Design review of a minibinder against a DUF1772-domain-containing protein

The site on this DUF1772-domain-containing protein from Dothideomycetes posed a problem of mixed chemistry. Its helices presented phenylalanines, leucines and other nonpolar side chains interspersed with serines and a few larger polar residues, so a binder had to cover a greasy surface while accommodating groups able to form hydrogen bonds.

The target sequence was: MDYTTIAKSVAIPSAFLLGSYNFVFSQNVVPHLYTAPPSISTPIFAKIFNIGGSTIAPVAASTILAYSYLSYNSTSTKRNLYATSAALTLSTLVLTLTYMKPGINRLIEISKDTQLLNKAGINQEVNSLFKAWVSANYFRASLHLTAGVLGFYALLS

The starting design, a 64-residue minibinder, was: SEQAVINLLRLQLKIAKRMKKDVIEYYADADDDEDNRIGKAILVTALNRAIASAEILLKDEFGL

All structures and binding changes described here were computed, not measured.

On the binder's first helix, Q12 hydrogen bonded to target S14 and the backbone of target S9, while Y26 and Y27 bonded to target N28 and Q27, respectively. The second helix ran from target F23 past F16, F152 and P13 to T5. Each variant was made from the running best, initially the starting design.

Modeling suggested that, upon L43I+A46I+R49K+A52S, the binder lost much of its affinity for the target. On the second helix, L43 had rested against target S20, F23 and V24, A46 had grazed the surface, and R49 and A52 had met target F152. The variant could not be placed reliably, and no single mutation could be blamed.

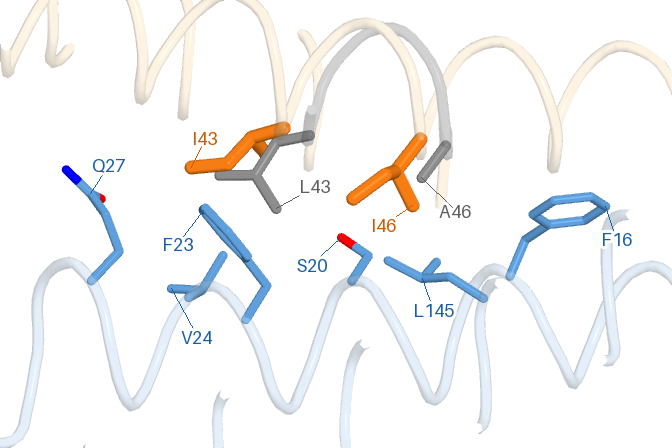
L43I and A46I are shown near target F16, S20, F23 and V24, with old side chains gray, new ones orange and target residues blue. Each close-up shows one of several predicted models, with close polar atoms joined by dashes; a bond that most other predictions lack is treated as absent in the text.

The predicted outcome of Y26S+G39Y+I56L+L57H for engagement of the target was a large loss. The mutations shortened the side chain bonded to target N28, added a ring near target F23, reshaped a contact with target F152 and put polar histidine where leucine had met target P13 and L155. No dependable structure emerged to separate these effects.

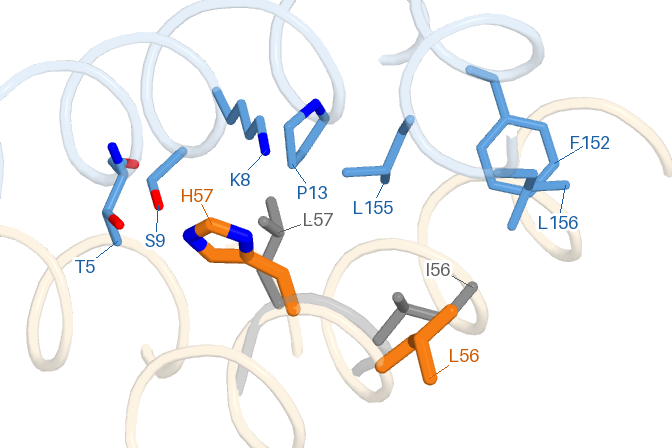
L57H and I56L are overlaid on the earlier pose, near target K8, P13, F152 and L155.

A16L+L43F+A54G+E61K in the binder was expected to lower affinity sharply. Binder A54 had touched target P13, and binder E61 had hydrogen bonded to target T5. Glycine may have loosened the helix, and lysine may have been repelled by target K8, but the binding mode was too uncertain to check either idea or the fit of the two enlarged nonpolar residues.

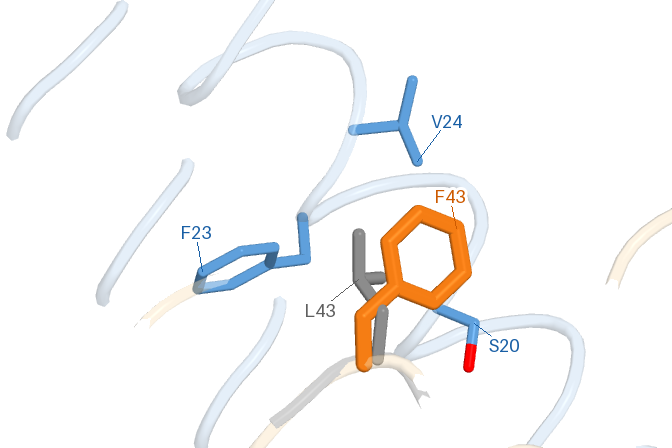
L43F is overlaid on the earlier pose, beside target S20, F23 and V24.

In summary, A50I was a large predicted setback. The binder's alanine had sat against target L17 in the middle of the second helix's contact face. The variant had no reliable placement, but the result suggested too little room there for a larger, branched side chain.

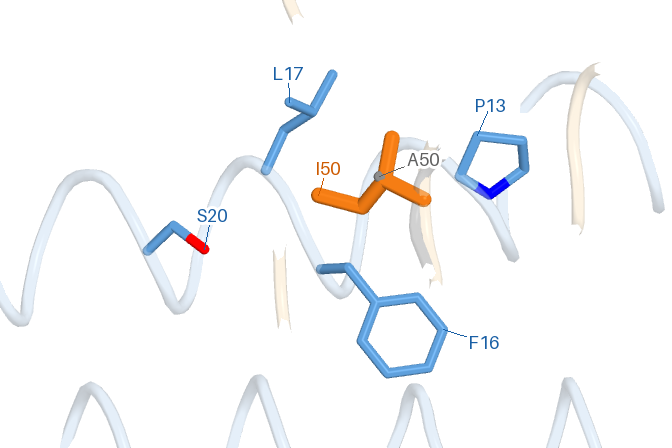
A50I is superimposed on the earlier pose, among target P13, F16, L17 and S20.

What the L57W variant did to predicted binding, relative to the running best, was reduce it greatly. Binder L57 had fitted among target K8, S9, P13 and L155. The broad, rigid indole was plausibly too large for that space, although no trustworthy complex was obtained.

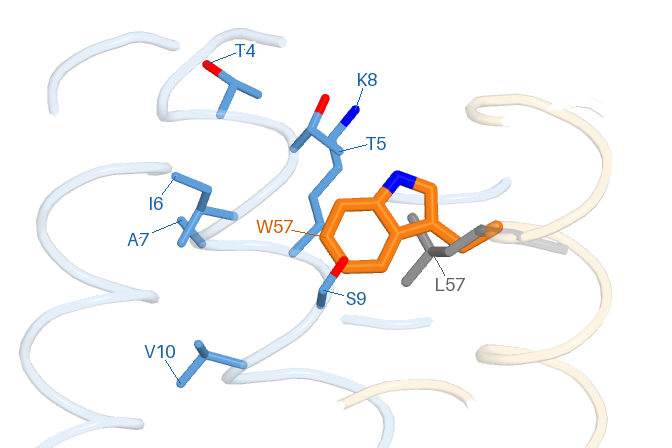
L57W is overlaid on the earlier pose, near target T5, K8 and S9.

Upon A52W, modeling suggested, the binder lost a great deal of affinity. The methyl group of binder A52 had touched target F152. Two aromatic rings can stack, but this variant found no clear binding mode, perhaps because tryptophan could not be accommodated in that geometry.

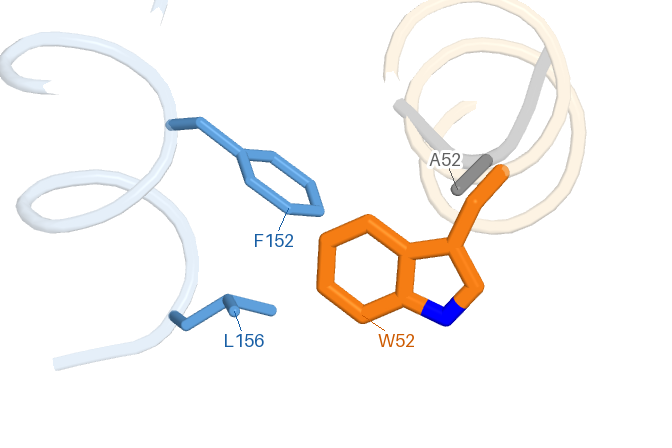
A52W is superimposed on the earlier pose, beside target F152 and L156.

For G39V+I42W+L43I+L57Q, the computed outcome was a large loss of engagement. Three mutations altered the binder's surface around target F23, two of them adding bulk, while the fourth brought an amide to the contact with target P13 and L155. Without a reliable structure, crowding and added polarity both remained possible causes.

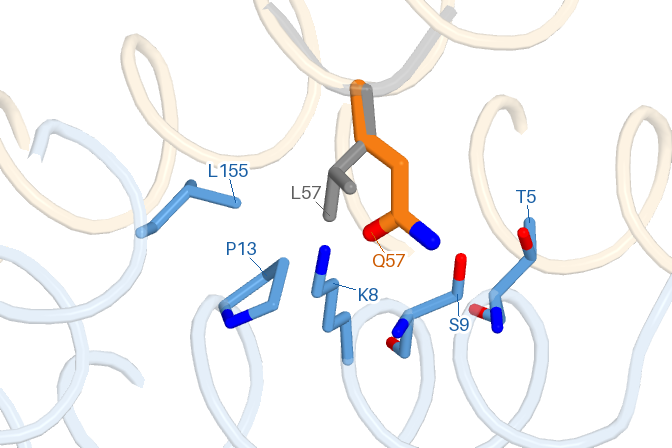
L57Q is overlaid on the earlier pose, among target K8, S9, P13 and L155.

L9V+D35P+L47A+E61Q was expected to weaken binding severely. It trimmed binder side chains that had met target S9 and S20 and removed the charge from the partner of target T5. Binder D35 had made no consistent contact, but proline could have distorted the second helix. The variant's own contacts were unresolved.

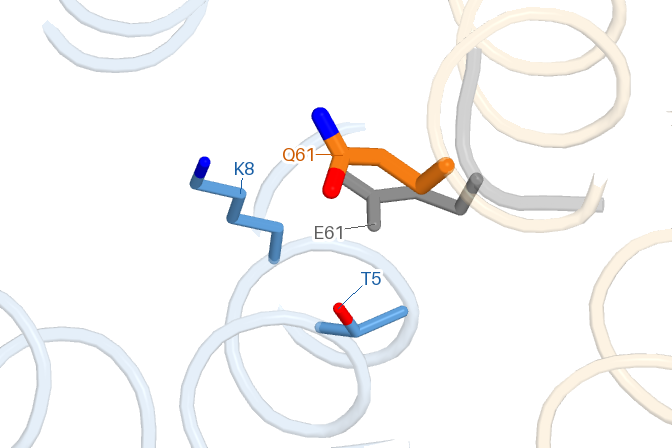
E61Q is superimposed on the earlier pose, near target T5 and K8.

S1V amounted to a large setback in the predictions. Binder S1 lay in a loop at the start of the chain and only brushed target M1, yet the variant could not be positioned with confidence. The contacts did not explain this result.

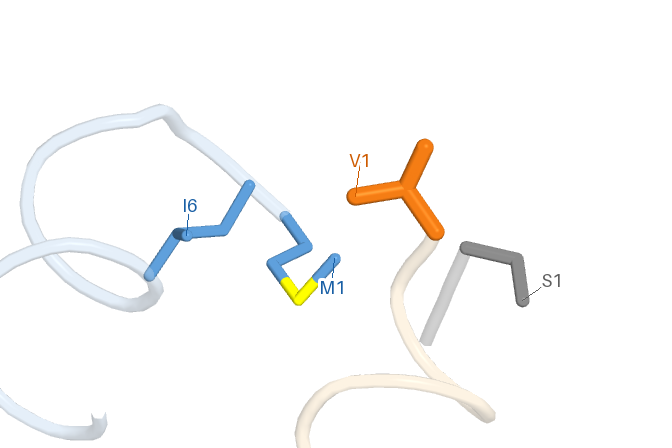
S1V is overlaid on the earlier pose, near target M1 and I6.

Relative to the running best, S1I+L47Q+R49Y+S53I greatly reduced modeled binding. Binder L47 had lain against target S20, while binder R49 and S53 had shared target F152. A ring and a branched side chain might have crowded that patch, but the pose was uncertain and position 1 had already proved sensitive. The starting design remained the running best.

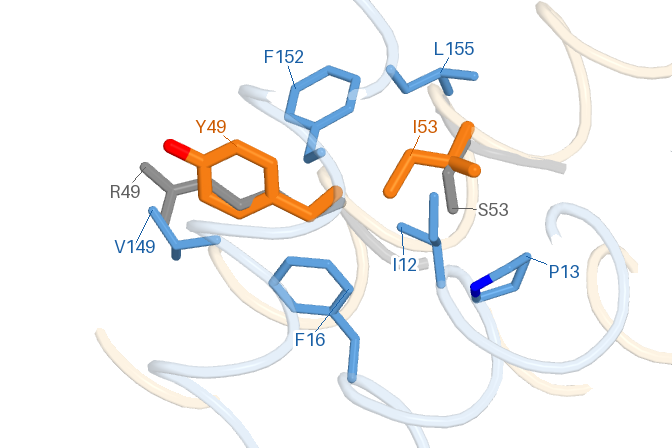
S53I and R49Y are shown with target I12, P13, F16 and F152.

Modeling suggested that, upon I42Y+L47N+L57I+E61D, the binder gained a great deal of affinity. Where I42 had met only target F23, tyrosine also reached target G19, A141 and L145 and hydrogen bonded to the backbones of G19 and A141. Its ring and hydroxyl appeared well matched to a nonpolar patch with accessible backbone groups. Binder D61 kept the bond to target T5 and added a salt bridge to target K8.

Binder I57 retained target K8, P13 and L155 but gave up S9, and binder N47 only skimmed target L17 and S20. Elsewhere, binder S53 picked up target I12 and P13, and binder Y26 lost its bond to target N28. No variant isolated these mutations, so the credit belonged to the set. All four were carried forward in the new running best.

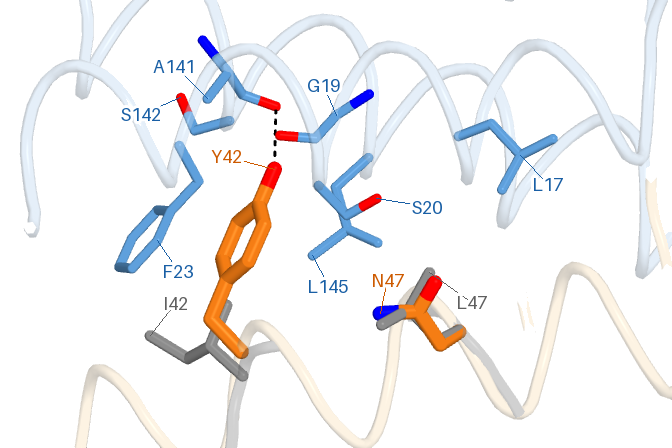
I42Y and L47N are shown with target G19, S20, F23, A141 and L145.

The predicted outcome of I57E was a large loss of engagement, with no dependable pose. Target K8 offered a possible charge partner, but binder I57 had also covered target P13 and L155. The cost of placing a carboxylate against those nonpolar residues probably outweighed any attraction.

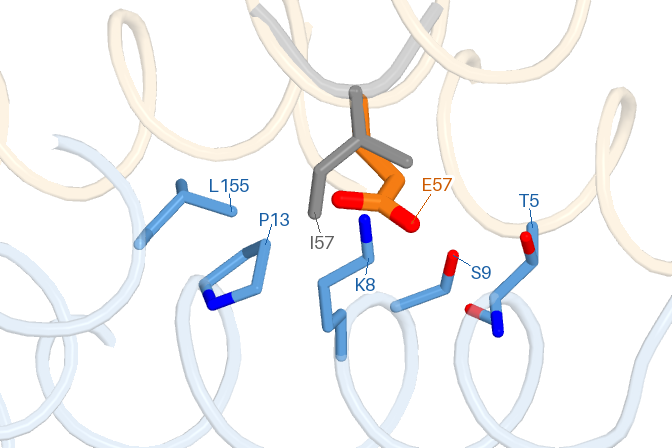
I57E is overlaid on the earlier pose, among target K8, P13 and L155.

Y27F+Y42R+A52G+A54Q was expected to lower affinity steeply. It removed the hydroxyl available to target Q27, replaced the tyrosine at target G19 and A141 with a charged residue, and changed the alanines touching target F152 and P13. Any of these could have mattered, and the new interface could not be resolved.

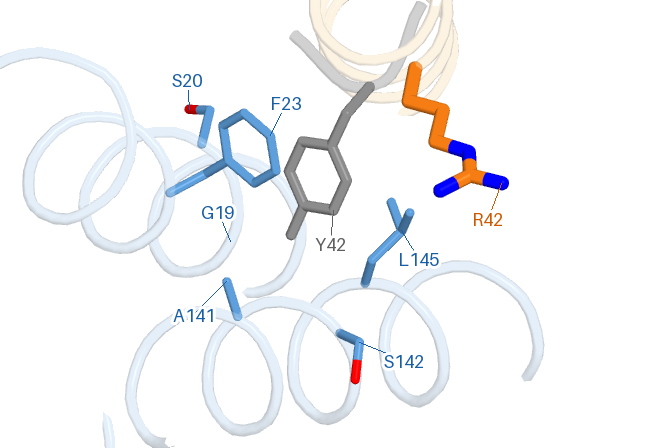
Y42R is superimposed on the earlier pose, near target G19, F23, A141 and L145.

In sum, L8I+A16L+Y27F+A52V was a major computed setback. The first-helix mutations reshaped a contact with target V10, added bulk near target L17 and removed the hydrogen-bonding group facing target Q27. On the second helix, valine enlarged the residue beside target F152. No convincing complex was available to distinguish their roles.

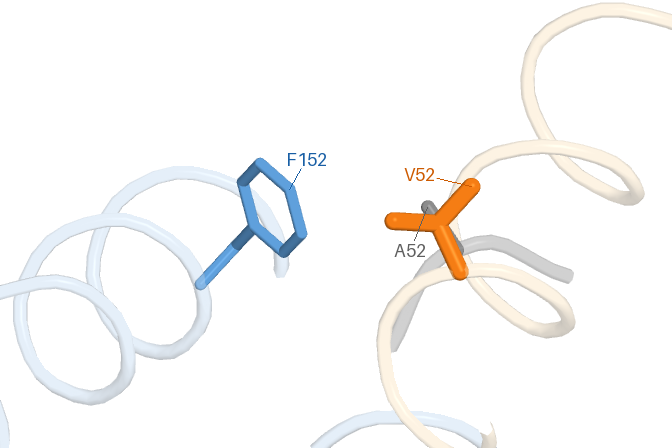
A52V is shown beside target F152.

What A46L did to predicted binding was reduce it greatly. Binder A46 had touched target S20, and leucine extended to target F16, G19 and L145 as well. Binder Y26 and N47 even gained hydrogen bonds to target N28 and S20. However, binder Y42 lost its packing against target G19 and both backbone bonds. Leucine apparently competed for the tyrosine's space, and the added contacts did not compensate.

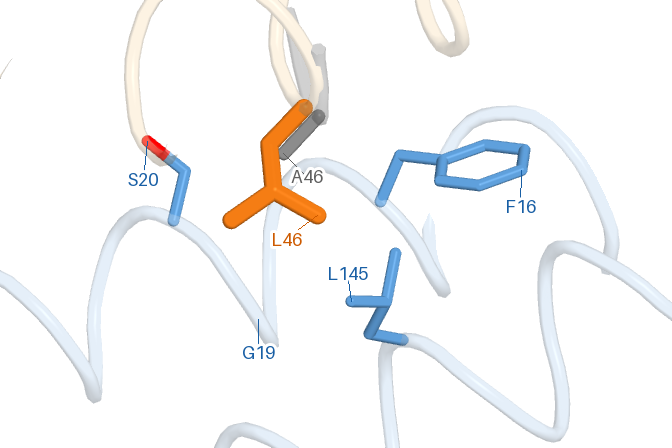
A46L is shown among target F16, G19, S20 and L145.

Modeling suggested that, upon R49L, the binder gained affinity. Both side chains lay against target F16 and F152, but leucine presumably suited this aromatic patch because it covered the rings without bringing a charge that needed solvation. Binder I15 also gained contact with target L17, and binder Y26 and N47 formed hydrogen bonds to target N28 and S20. In exchange, binder S53 left target I12 and P13, and binder I56 left target L155. This variant became the running best.

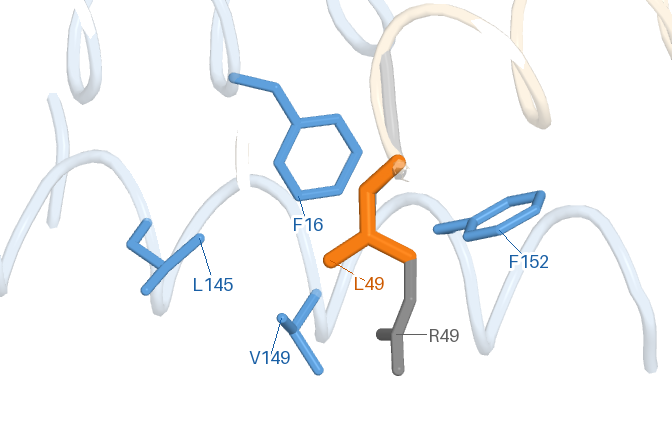
R49L is shown with target F16, L145, V149 and F152.

The computed outcome of E2D+L43H+D61E+F62L for engagement was a loss. Binder D2 bonded to the backbone of target M1, which binder L62 also reached, and binder E61 preserved the links to target T5 and K8. Binder H43 stayed against target F23 and V24 while hydrogen bonding to S20 and Q27. Burying histidine in place of leucine may have cost more than those bonds returned, but the contacts gave no clear explanation.

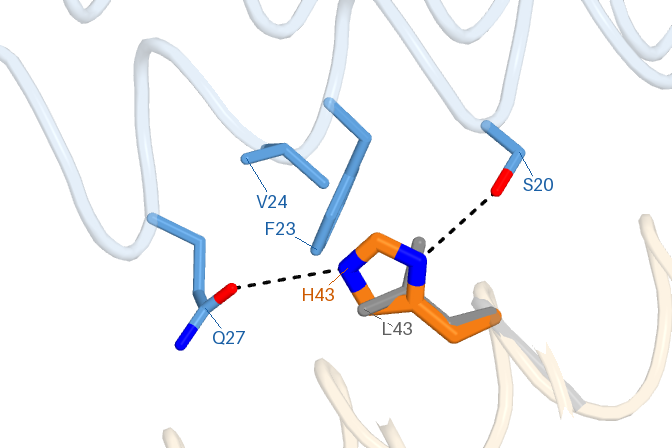
L43H is shown with target S20, F23, V24 and Q27.

A52E in the binder was expected to leave affinity essentially intact. Glutamate touched target F152 as alanine had, possibly through its methylene groups with the charge turned toward solvent, a flexibility that tryptophan lacked. The mutation was not carried forward.

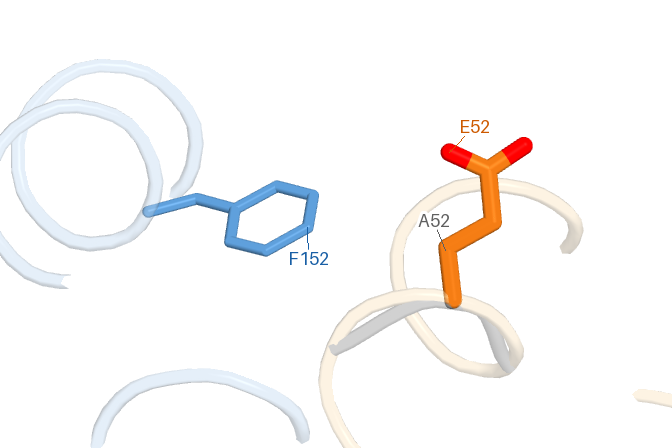
A52E is shown beside target F152.

The best design overall carried I42Y+L47N+R49L+L57I+E61D. It was predicted to bind far better than the starting design, with a confidently modeled interface.

Its sequence was: SEQAVINLLRLQLKIAKRMKKDVIEYYADADDDEDNRIGKAYLVTANNLAIASAEIILKDDFGL

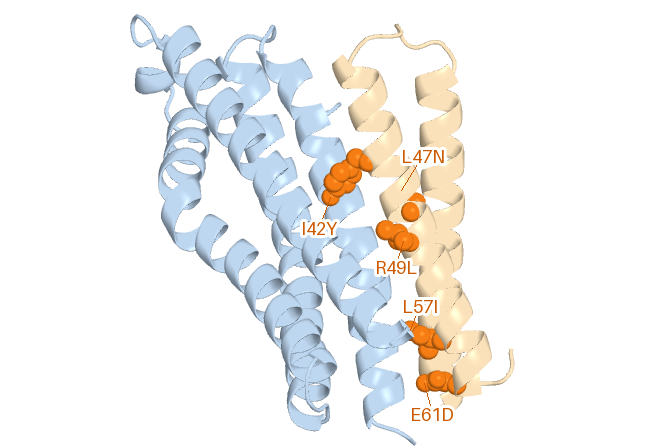
The whole final complex is shown with the target pale blue, the binder pale orange and the side chains that differ from the start as orange spheres.

The predictions favored a second helix with a nonpolar face and well-placed polar groups. In the best binder, tyrosine at 42 reached the backbone of target G19 and A141, leucine at 43 covered target F23 and V24, and leucine at 49 covered target F16 and F152. A medium aliphatic residue at 57 met target P13 and L155, asparagine at 47 bonded to target S20, and aspartate at 61 paired with target T5 and K8. Of the retained mutations, only R49L was tested alone. On the first helix, binder Q12, Y26 and Y27 supplied hydrogen bonds, although their individual worth was not established.

The predictions argued against enlarging the binder's alanines at 46 and 50, placing tryptophan at 52 or 57, putting glutamate at 57 and, for unclear reasons, replacing S1 with valine. Position 52 tolerated glutamate without benefit. Overall, they favored preserving the tyrosine's backbone hydrogen bonds and the small residues along that face over adding bulk to gain contacts.